The target is a lipocalin-like protein from Chitinophagaceae.

Target sequence: MKKILIVMSLLLAVTQARAGDCKGVKERVDPFSNKAEKTAQFTIGGMFTKWTIEMEQKEGAATMRWGIAAQGEFNQKLDIGTKLLLRLEDGTILTLGTIEASTPVTQAVSGGGAVNVFSVYYLKFALSEETLGALSKSVVTDVKIDVPGLKIKNPTLKGRQMEKIKDVSSCFLNK

Starting binder sequence: DRPVPQNSEVRRAIDRFFAEQGEPARQFRDALSNPRTTPREAENRLAIVRIQFVNLEDEEQVRKFDEMRDAFRRAAQ

This is the structural model for those sequences.
Amino acid sequence: MKKILIVMSLLLAVTQARAGDCKGVKERVDPFSNKAEKTAQFTIGGMFTKWTIEMEQKEGAATMRWGIAAQGEFNQKLDIGTKLLLRLEDGTILTLGTIEASTPVTQAVSGGGAVNVFSVYYLKFALSEETLGALSKSVVTDVKIDVPGLKIKNPTLKGRQMEKIKDVSSCFLNK
Amino acid sequence: DRPVPQNSEVRRAIDRFFAEQGEPARQFRDALSNPRTTPREAENRLAIVRIQFVNLEDEEQVRKFDEMRDAFRRAAQ
Repeated sequence: MKKILIVMSLLLAVTQARAGDCKGVKERVDPFSNKAEKTAQFTIGGMFTKWTIEMEQKEGAATMRWGIAAQGEFNQKLDIGTKLLLRLEDGTILTLGTIEASTPVTQAVSGGGAVNVFSVYYLKFALSEETLGALSKSVVTDVKIDVPGLKIKNPTLKGRQMEKIKDVSSCFLNK
Repeated sequence: DRPVPQNSEVRRAIDRFFAEQGEPARQFRDALSNPRTTPREAENRLAIVRIQFVNLEDEEQVRKFDEMRDAFRRAAQ
């Protein structure tokens, strides 16, 4: 009786821990390196101010790539070291610098008698253990591309969107 | 640049992806269906669609988008 209850309790505890820590993270083991690779992708913001976030941990290195679409024509090339500011709920402001240059993709689209112009930037960042640590402890409440003269509308983070970066960062730290 | 051929694979993939999209996506459906769309224009429009009209946590939307993008790429070869 006691031994059966102990085993069932342990199984439940293990199941709960995995479900809570890595929800929305895809995992595979590279058959050639025997190392775990983790990926997650999600969308933040709302209609016409949506950004995408793709987080990856591979061969001991973690990165995130932000897909940023804006209404309007943006032609400014963003150099390596372009800053993304993340305000955390605990009052911390993280500054991430891009590891790749970003040339915008701009496209005019017409329909219904109107022409709309859209632009896309992809920004890629390395995620150190220190940065993952900070992101795993507090939710991101506000985001900003810190480039003088660049007037991109930032997304409003809603509900569960504020927790996704935190949850994935916690998962990446759990080796 | 030569236009991307609007073969049956491309047209079906557009229809499948946009079938459950709302009115804000209609301009992009029309733009991707335009027979004069070049490979560069298609890639640019698809990049915008992926960010604005695909919820990356919705695996079915991601799959339909990937099929549409791949159909355009194959047709452009």

All structures here were generated by a model, and the effects on binding were predicted from them, not measured.

## Round 1: E57N

We evaluated E57N, and the predicted verdict was a large loss. In a binder loop, E57 had rested against target F42 and K164 and formed a salt bridge with the lysine. Asparagine is shorter and uncharged, so losing that pairing was a likely reason the variant could not be placed reliably on the target.

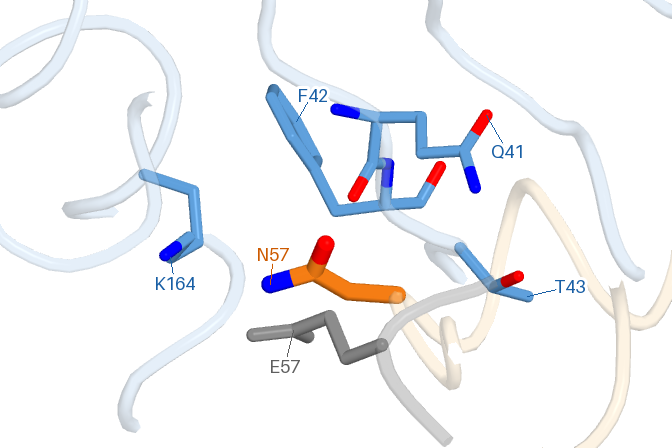
E57N overlaid on the earlier pose near F42 and K164, with the old side chain gray, the new one orange and target residues blue. These views use one predicted model apiece and draw its polar contacts as dashes; the discussion ignores those that don't recur across predictions.

## Round 2: E57R

The predicted effect of E57R on binding was strongly negative. Arginine put a positive charge where glutamate had paired with target K164, plausibly turning attraction into repulsion. No dependable binding arrangement emerged, and the starting sequence remained the working design.

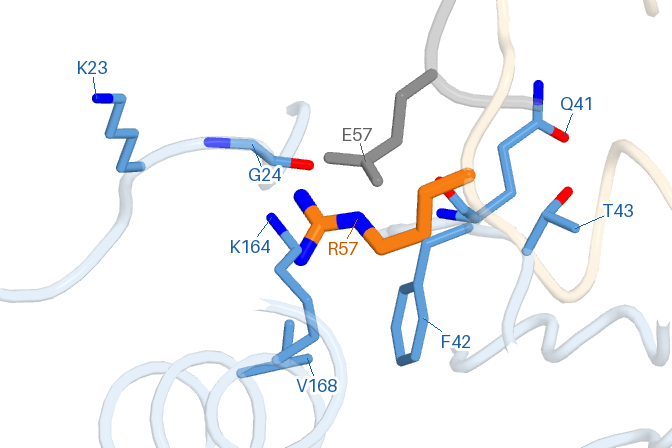
E57R overlaid on the earlier pose near target F42 and K164.

## Round 3: F28Y

Following F28Y, the target was predicted to be bound far more weakly than by the working design. F28, on the binder's second helix, had nestled against target V109 and F118. Tyrosine adds only a hydroxyl, but that group may have lacked room or a hydrogen-bond partner on this greasy patch. The variant's placement was too uncertain to tell.

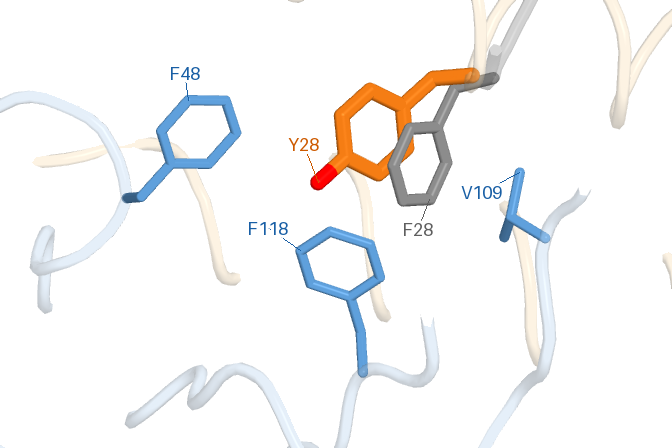
F28Y overlaid on the earlier pose near target F48, V109 and F118.

## Round 4: E41Q/N55D

In the E41Q/N55D variant, predicted recognition of the target was about equal to that of the working design. Binder position 41, on the third helix, only grazed target Q107 before and after, and loop position 55 likewise just brushed T43. Such marginal contacts probably left little to gain or lose by changing charge. The pair was not kept.

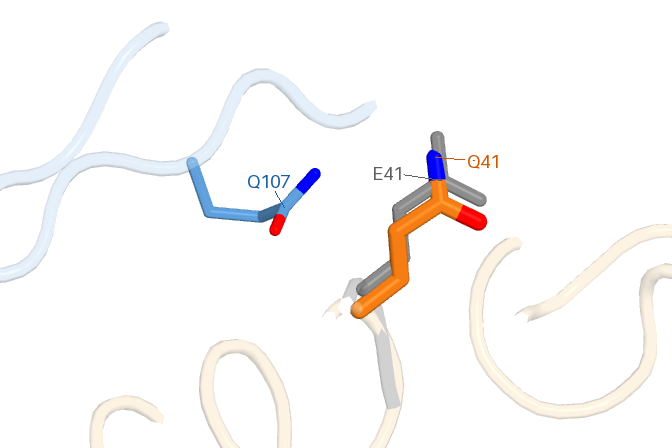
E41Q beside target Q107.

## Round 5: R45N/I51T

Next came R45N/I51T, predicted to reduce binding sharply. Both sites lay on the third helix, where R45 had leaned on target Q107 and I51 had filled a patch formed by T52, G67, A69, V120 and Y122. Smaller, polar threonine seemed a poor filler for that largely nonpolar surface, but with two replacements and no trustworthy model of the complex, neither could be singled out.

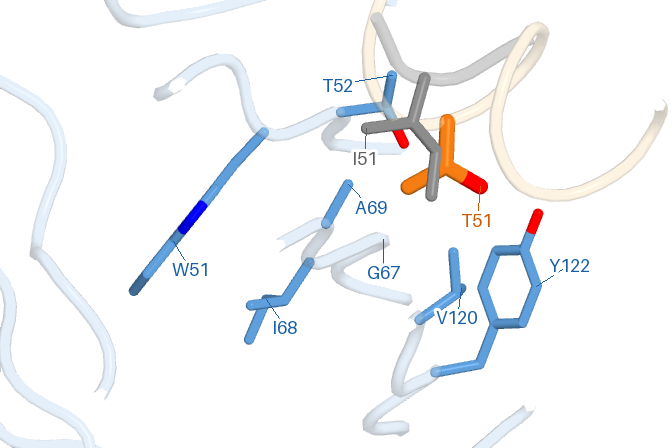
I51T overlaid on the earlier pose near target T52, G67, A69, V120 and Y122.

## Round 6: I51L/Q52R

We assessed I51L/Q52R, and the computed verdict was a loss. Leucine kept target G67, A69 and V120 and picked up I68, but let go of T52 and Y122. Next door, Q52 had touched target F48 and A69 and hydrogen-bonded to the K50 backbone, whereas arginine met only F118. The salt bridge from binder E59 to target K26 also disappeared. Either replacement could have loosened the fit.

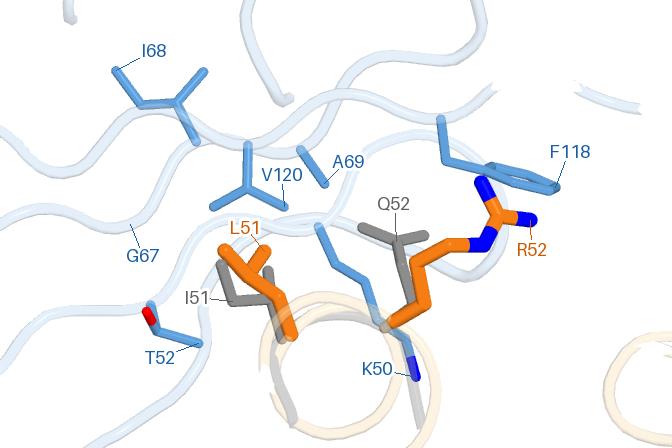
I51L/Q52R among target K50, T52, G67, I68, A69, F118 and V120.

## Round 7: Q52R/N55D

The expected effect of Q52R/N55D on binding was positive. With isoleucine still at 51, R52 gave up glutamine's contacts with target F48 and K50 but hydrogen-bonded to the A69 backbone and lay against A69 and F118. Arginine suits such a site, with a long nonpolar stem and a tip that donates hydrogen bonds. D55 still only skimmed target T43.

On the second helix, binder Q27 and D30 gained hydrogen bonds to the target backbone at V109 and G112 respectively, while some packing on S110 and V120 was lost. The contacts pointed to R52, though the two replacements were not separated. Both were carried into the new working design.

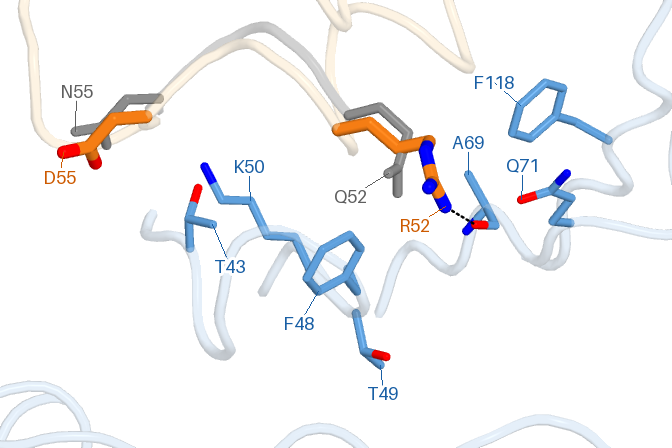
Q52R/N55D near target T43, F48, K50, A69 and F118.

## Round 8: R52L

After R52L, the target was expected to be held far less well than by the working design. Leucine still touched target A69 and F118, but its side chain could not hydrogen-bond to the A69 backbone. Backbone bonds from binder D30 to target G112 and from binder R45 to target A108 also vanished. Renewed packing on V120 did not compensate, suggesting that position 52 needed a polar tip as well as bulk.

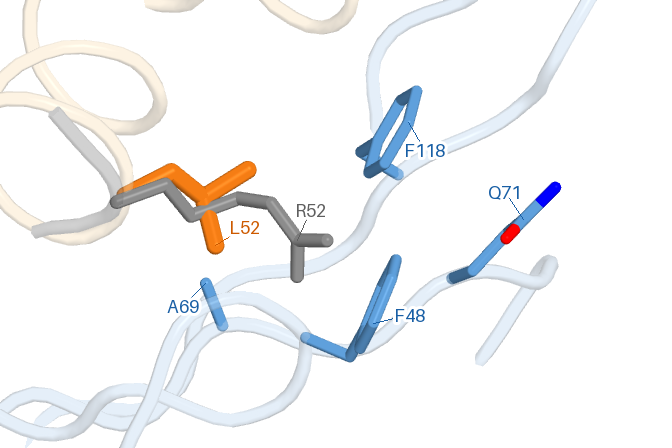
R52L near target F48, A69, Q71 and F118.

## Round 9: R50H/L56M

In the R50H/L56M variant, modelled recognition was much poorer than in the working design. R50, on the third helix, had formed a salt bridge with target E54 and a hydrogen bond with Q41, despite the like charge of R65 nearby. Shorter, mostly neutral histidine made neither.

In the loop, M56 preserved leucine's contacts with target Q41, F42, T52 and the T43 link through its backbone, and added E54. Binder R52 also lost its bond to A69. The histidine looked the likelier cause, but was not tested alone.

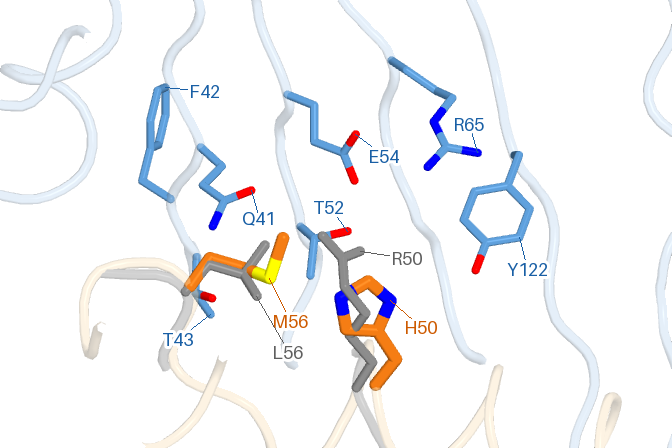
R50H/L56M near target Q41, F42, T43, T52, E54 and R65.

## Round 10: N44F/D55M

We looked at N44F/D55M, and the prediction was greatly reduced binding. N44, on the third helix, had sat against target V105 and Q107 and hydrogen-bonded to the latter, while D55 hardly met T43. A bulky ring might have crowded the first site, or methionine might have disturbed the loop. The model settled on no convincing arrangement, leaving the cause open.

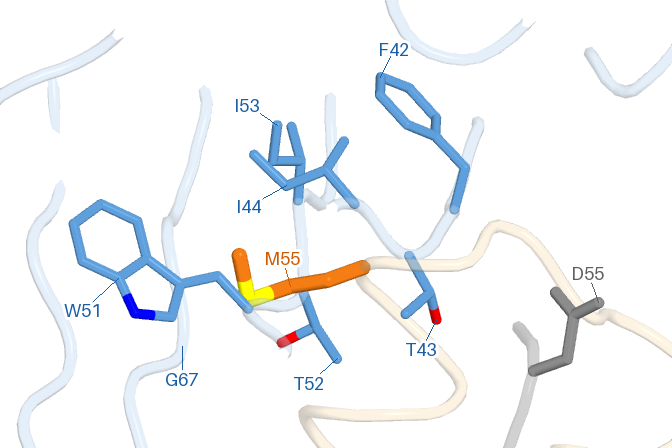
D55M overlaid on the earlier pose near target F42, T43 and T52.

## Round 11: L56D

For L56D, the predicted verdict was a heavy loss. L56 had tucked against target Q41, F42 and T52 while its backbone hydrogen-bonded to T43. Aspartate offered a short, charged side chain in place of that nonpolar cover. The cost of burying a charge may explain why no reliable complex was found.

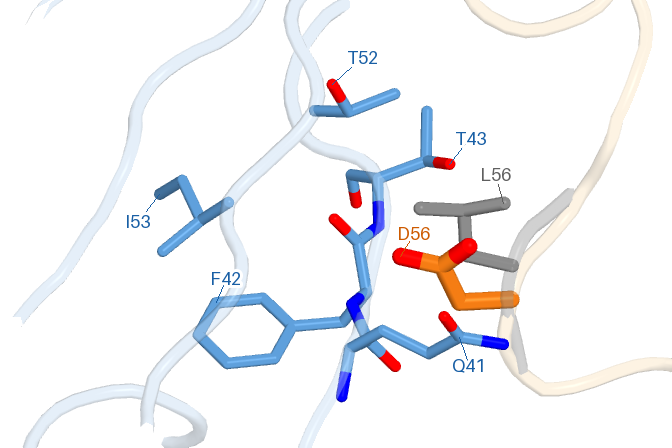
L56D overlaid on the earlier pose near target Q41, F42, T43 and T52.

## Round 12: E60D

The computed effect of E60D on binding was roughly neutral. Neither acid at this position on the fourth helix made lasting contact with the target, so side-chain length presumably mattered little. A new contact between binder P24 and target M47 brought no clear benefit, and the working design kept E60.

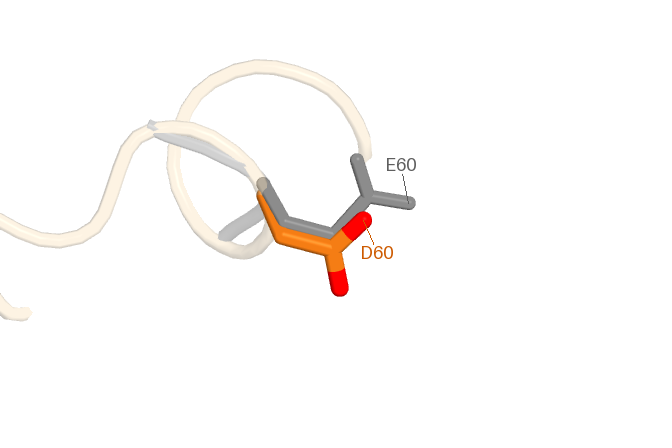
E60D, with no target residue close enough to be drawn.

## Round 13: N44T

With N44T, the target was predicted to be bound about as well as by the working design. Threonine stayed against target V105 and Q107 but dropped the hydrogen bond to Q107. Binder I48 gained packing on A69 and V120, while binder D30 and R45 lost their bonds to the target backbone. Asparagine's hydrogen bond thus seemed dispensable, but the replacement was not adopted.

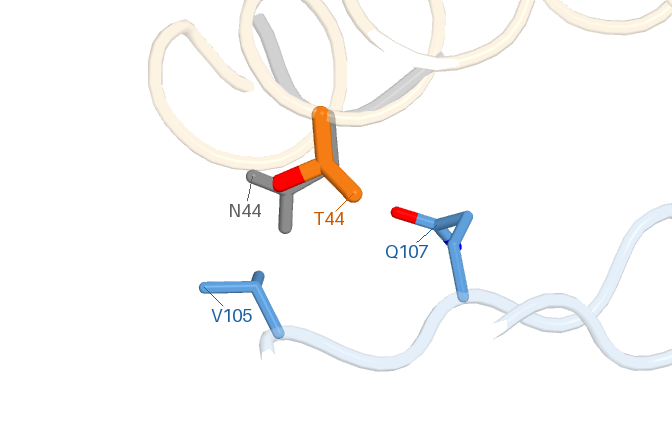
N44T beside target V105 and Q107.

## Round 14: I51R/E57R

In the I51R/E57R variant, predicted recognition fell far below that of the working design, and the binder's position became uncertain. One arginine replaced the isoleucine lying on target T52, G67, I68, A69 and Y122, and the other removed the acid paired with K164. E57R had already been very damaging alone, so this round said little about I51R.

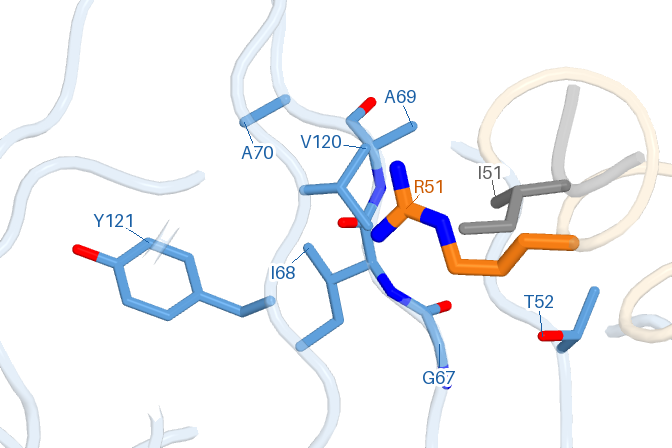
I51R overlaid on the earlier pose near target T52, G67, I68 and A69.

## Round 15: E57L

We then examined E57L, which was predicted to weaken binding severely. Leucine could in principle cover target F42, but could not form glutamate's salt bridge with K164, and the modelled placement was again unreliable. Polar, positive and nonpolar replacements had now all fared badly here, pointing to the negative charge as the feature that mattered.

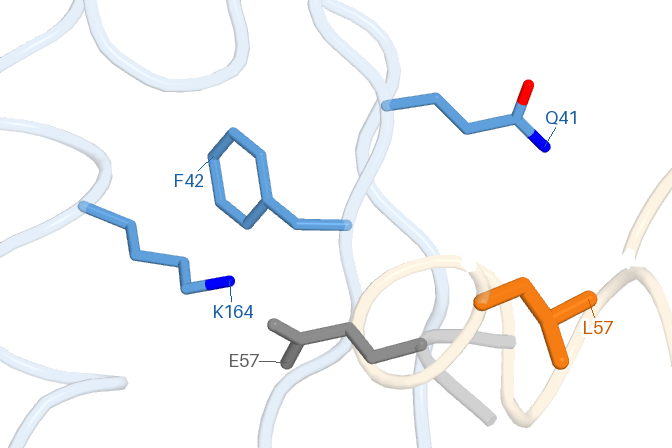
E57L near target Q41, F42 and K164.

## Round 16: R52Q/V54P

The predicted verdict on R52Q/V54P was a loss. The restored glutamine touched target A69 and bonded to the K50 backbone again, giving up arginine's A69 hydrogen bond and F118 contact. In the binder loop, V54 had made a backbone hydrogen bond to target T43. Proline, which has no backbone NH and restricts loop shape, only grazed that residue. Either change could have contributed.

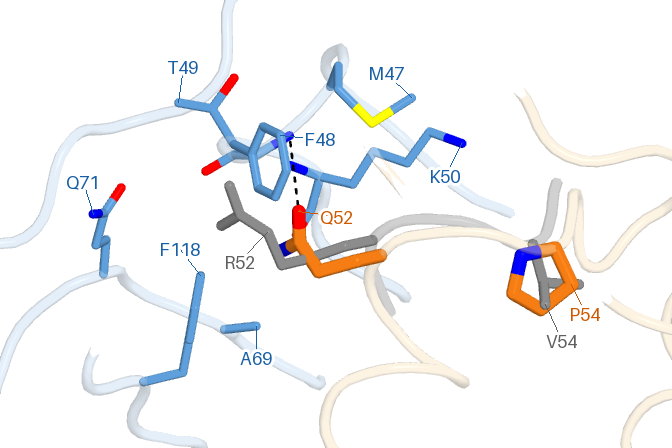
R52Q/V54P, shown with target F48, K50, A69 and F118.

## Round 17: E59D

The modelled effect of E59D on binding was strongly negative, with no credible placement on the target. E59, on the fourth helix, had formed a salt bridge with target K26. Aspartate keeps the charge but has less reach and is less favorable in helices. Either might have mattered, though the one lost contact did not clearly explain so large a drop.

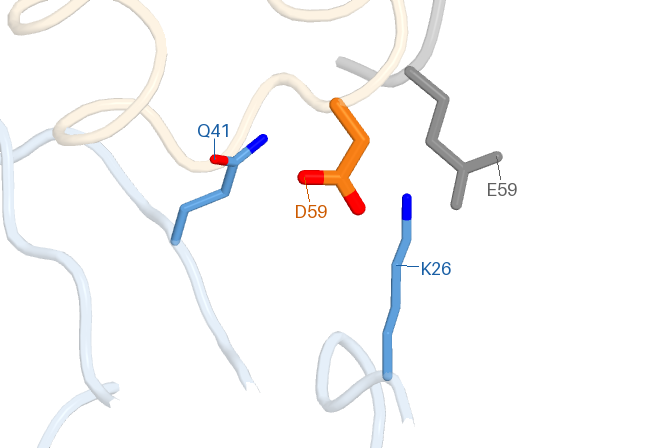
E59D overlaid on the earlier pose near target K26 and Q41.

## Round 18: R45I

Following R45I, the target was predicted to be bound better than by the working design. On the third helix, isoleucine kept arginine's contact with target Q107 but lost its hydrogen bond to the A108 backbone. A compact nonpolar side chain may have settled there at less cost than a flexible charged one, although the contacts alone did not account for the gain. R45I was kept.

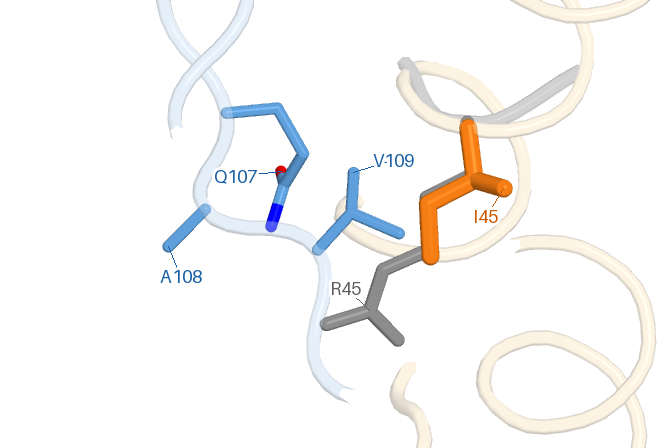
R45I beside target Q107, A108 and V109.

## What the predictions favor

The best design combined R45I, Q52R and N55D. It had a confidently modelled interface and was predicted to bind far better than the starting design.

Final sequence: DRPVPQNSEVRRAIDRFFAEQGEPARQFRDALSNPRTTPREAENILAIVRIRFVDLEDEEQVRKFDEMRDAFRRAAQ

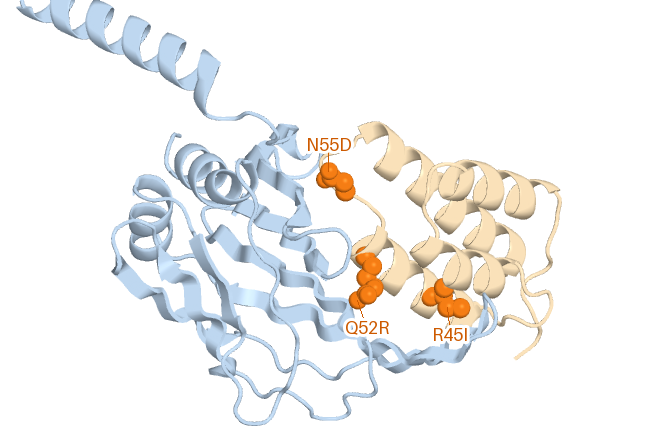
The final complex, with the target pale blue, the binder pale orange and the side chains that differ from the start as orange spheres.

The predictions favor nonpolar side chains across the target's strands: phenylalanine at binder position 28 against V109 and F118, isoleucine at 45 against Q107, and leucine at 56 against F42. Isoleucine at 51, between target T52, A69 and Y122, also appears worth keeping, though it was only changed alongside other residues.

Around that packing, they favor glutamate at binder 57 facing target K164, arginine at 52 reaching the A69 backbone and, less certainly, arginine at 50 facing E54. Glutamate was preferred at 59, even though its bridge to target K26 was not among the final contacts. Binder Q27 and D30, which bond to the target backbone from V109 to A114, and I48, against Q107 and F118, also carried the interface but were never varied.

Binder positions 41, 44, 55 and 60 tolerated mild polar changes. The predictions argue against losing the acid at 57, shortening it at 59, adding a hydroxyl at 28, placing aspartate at 56 or trading the polar tip at 52 for leucine.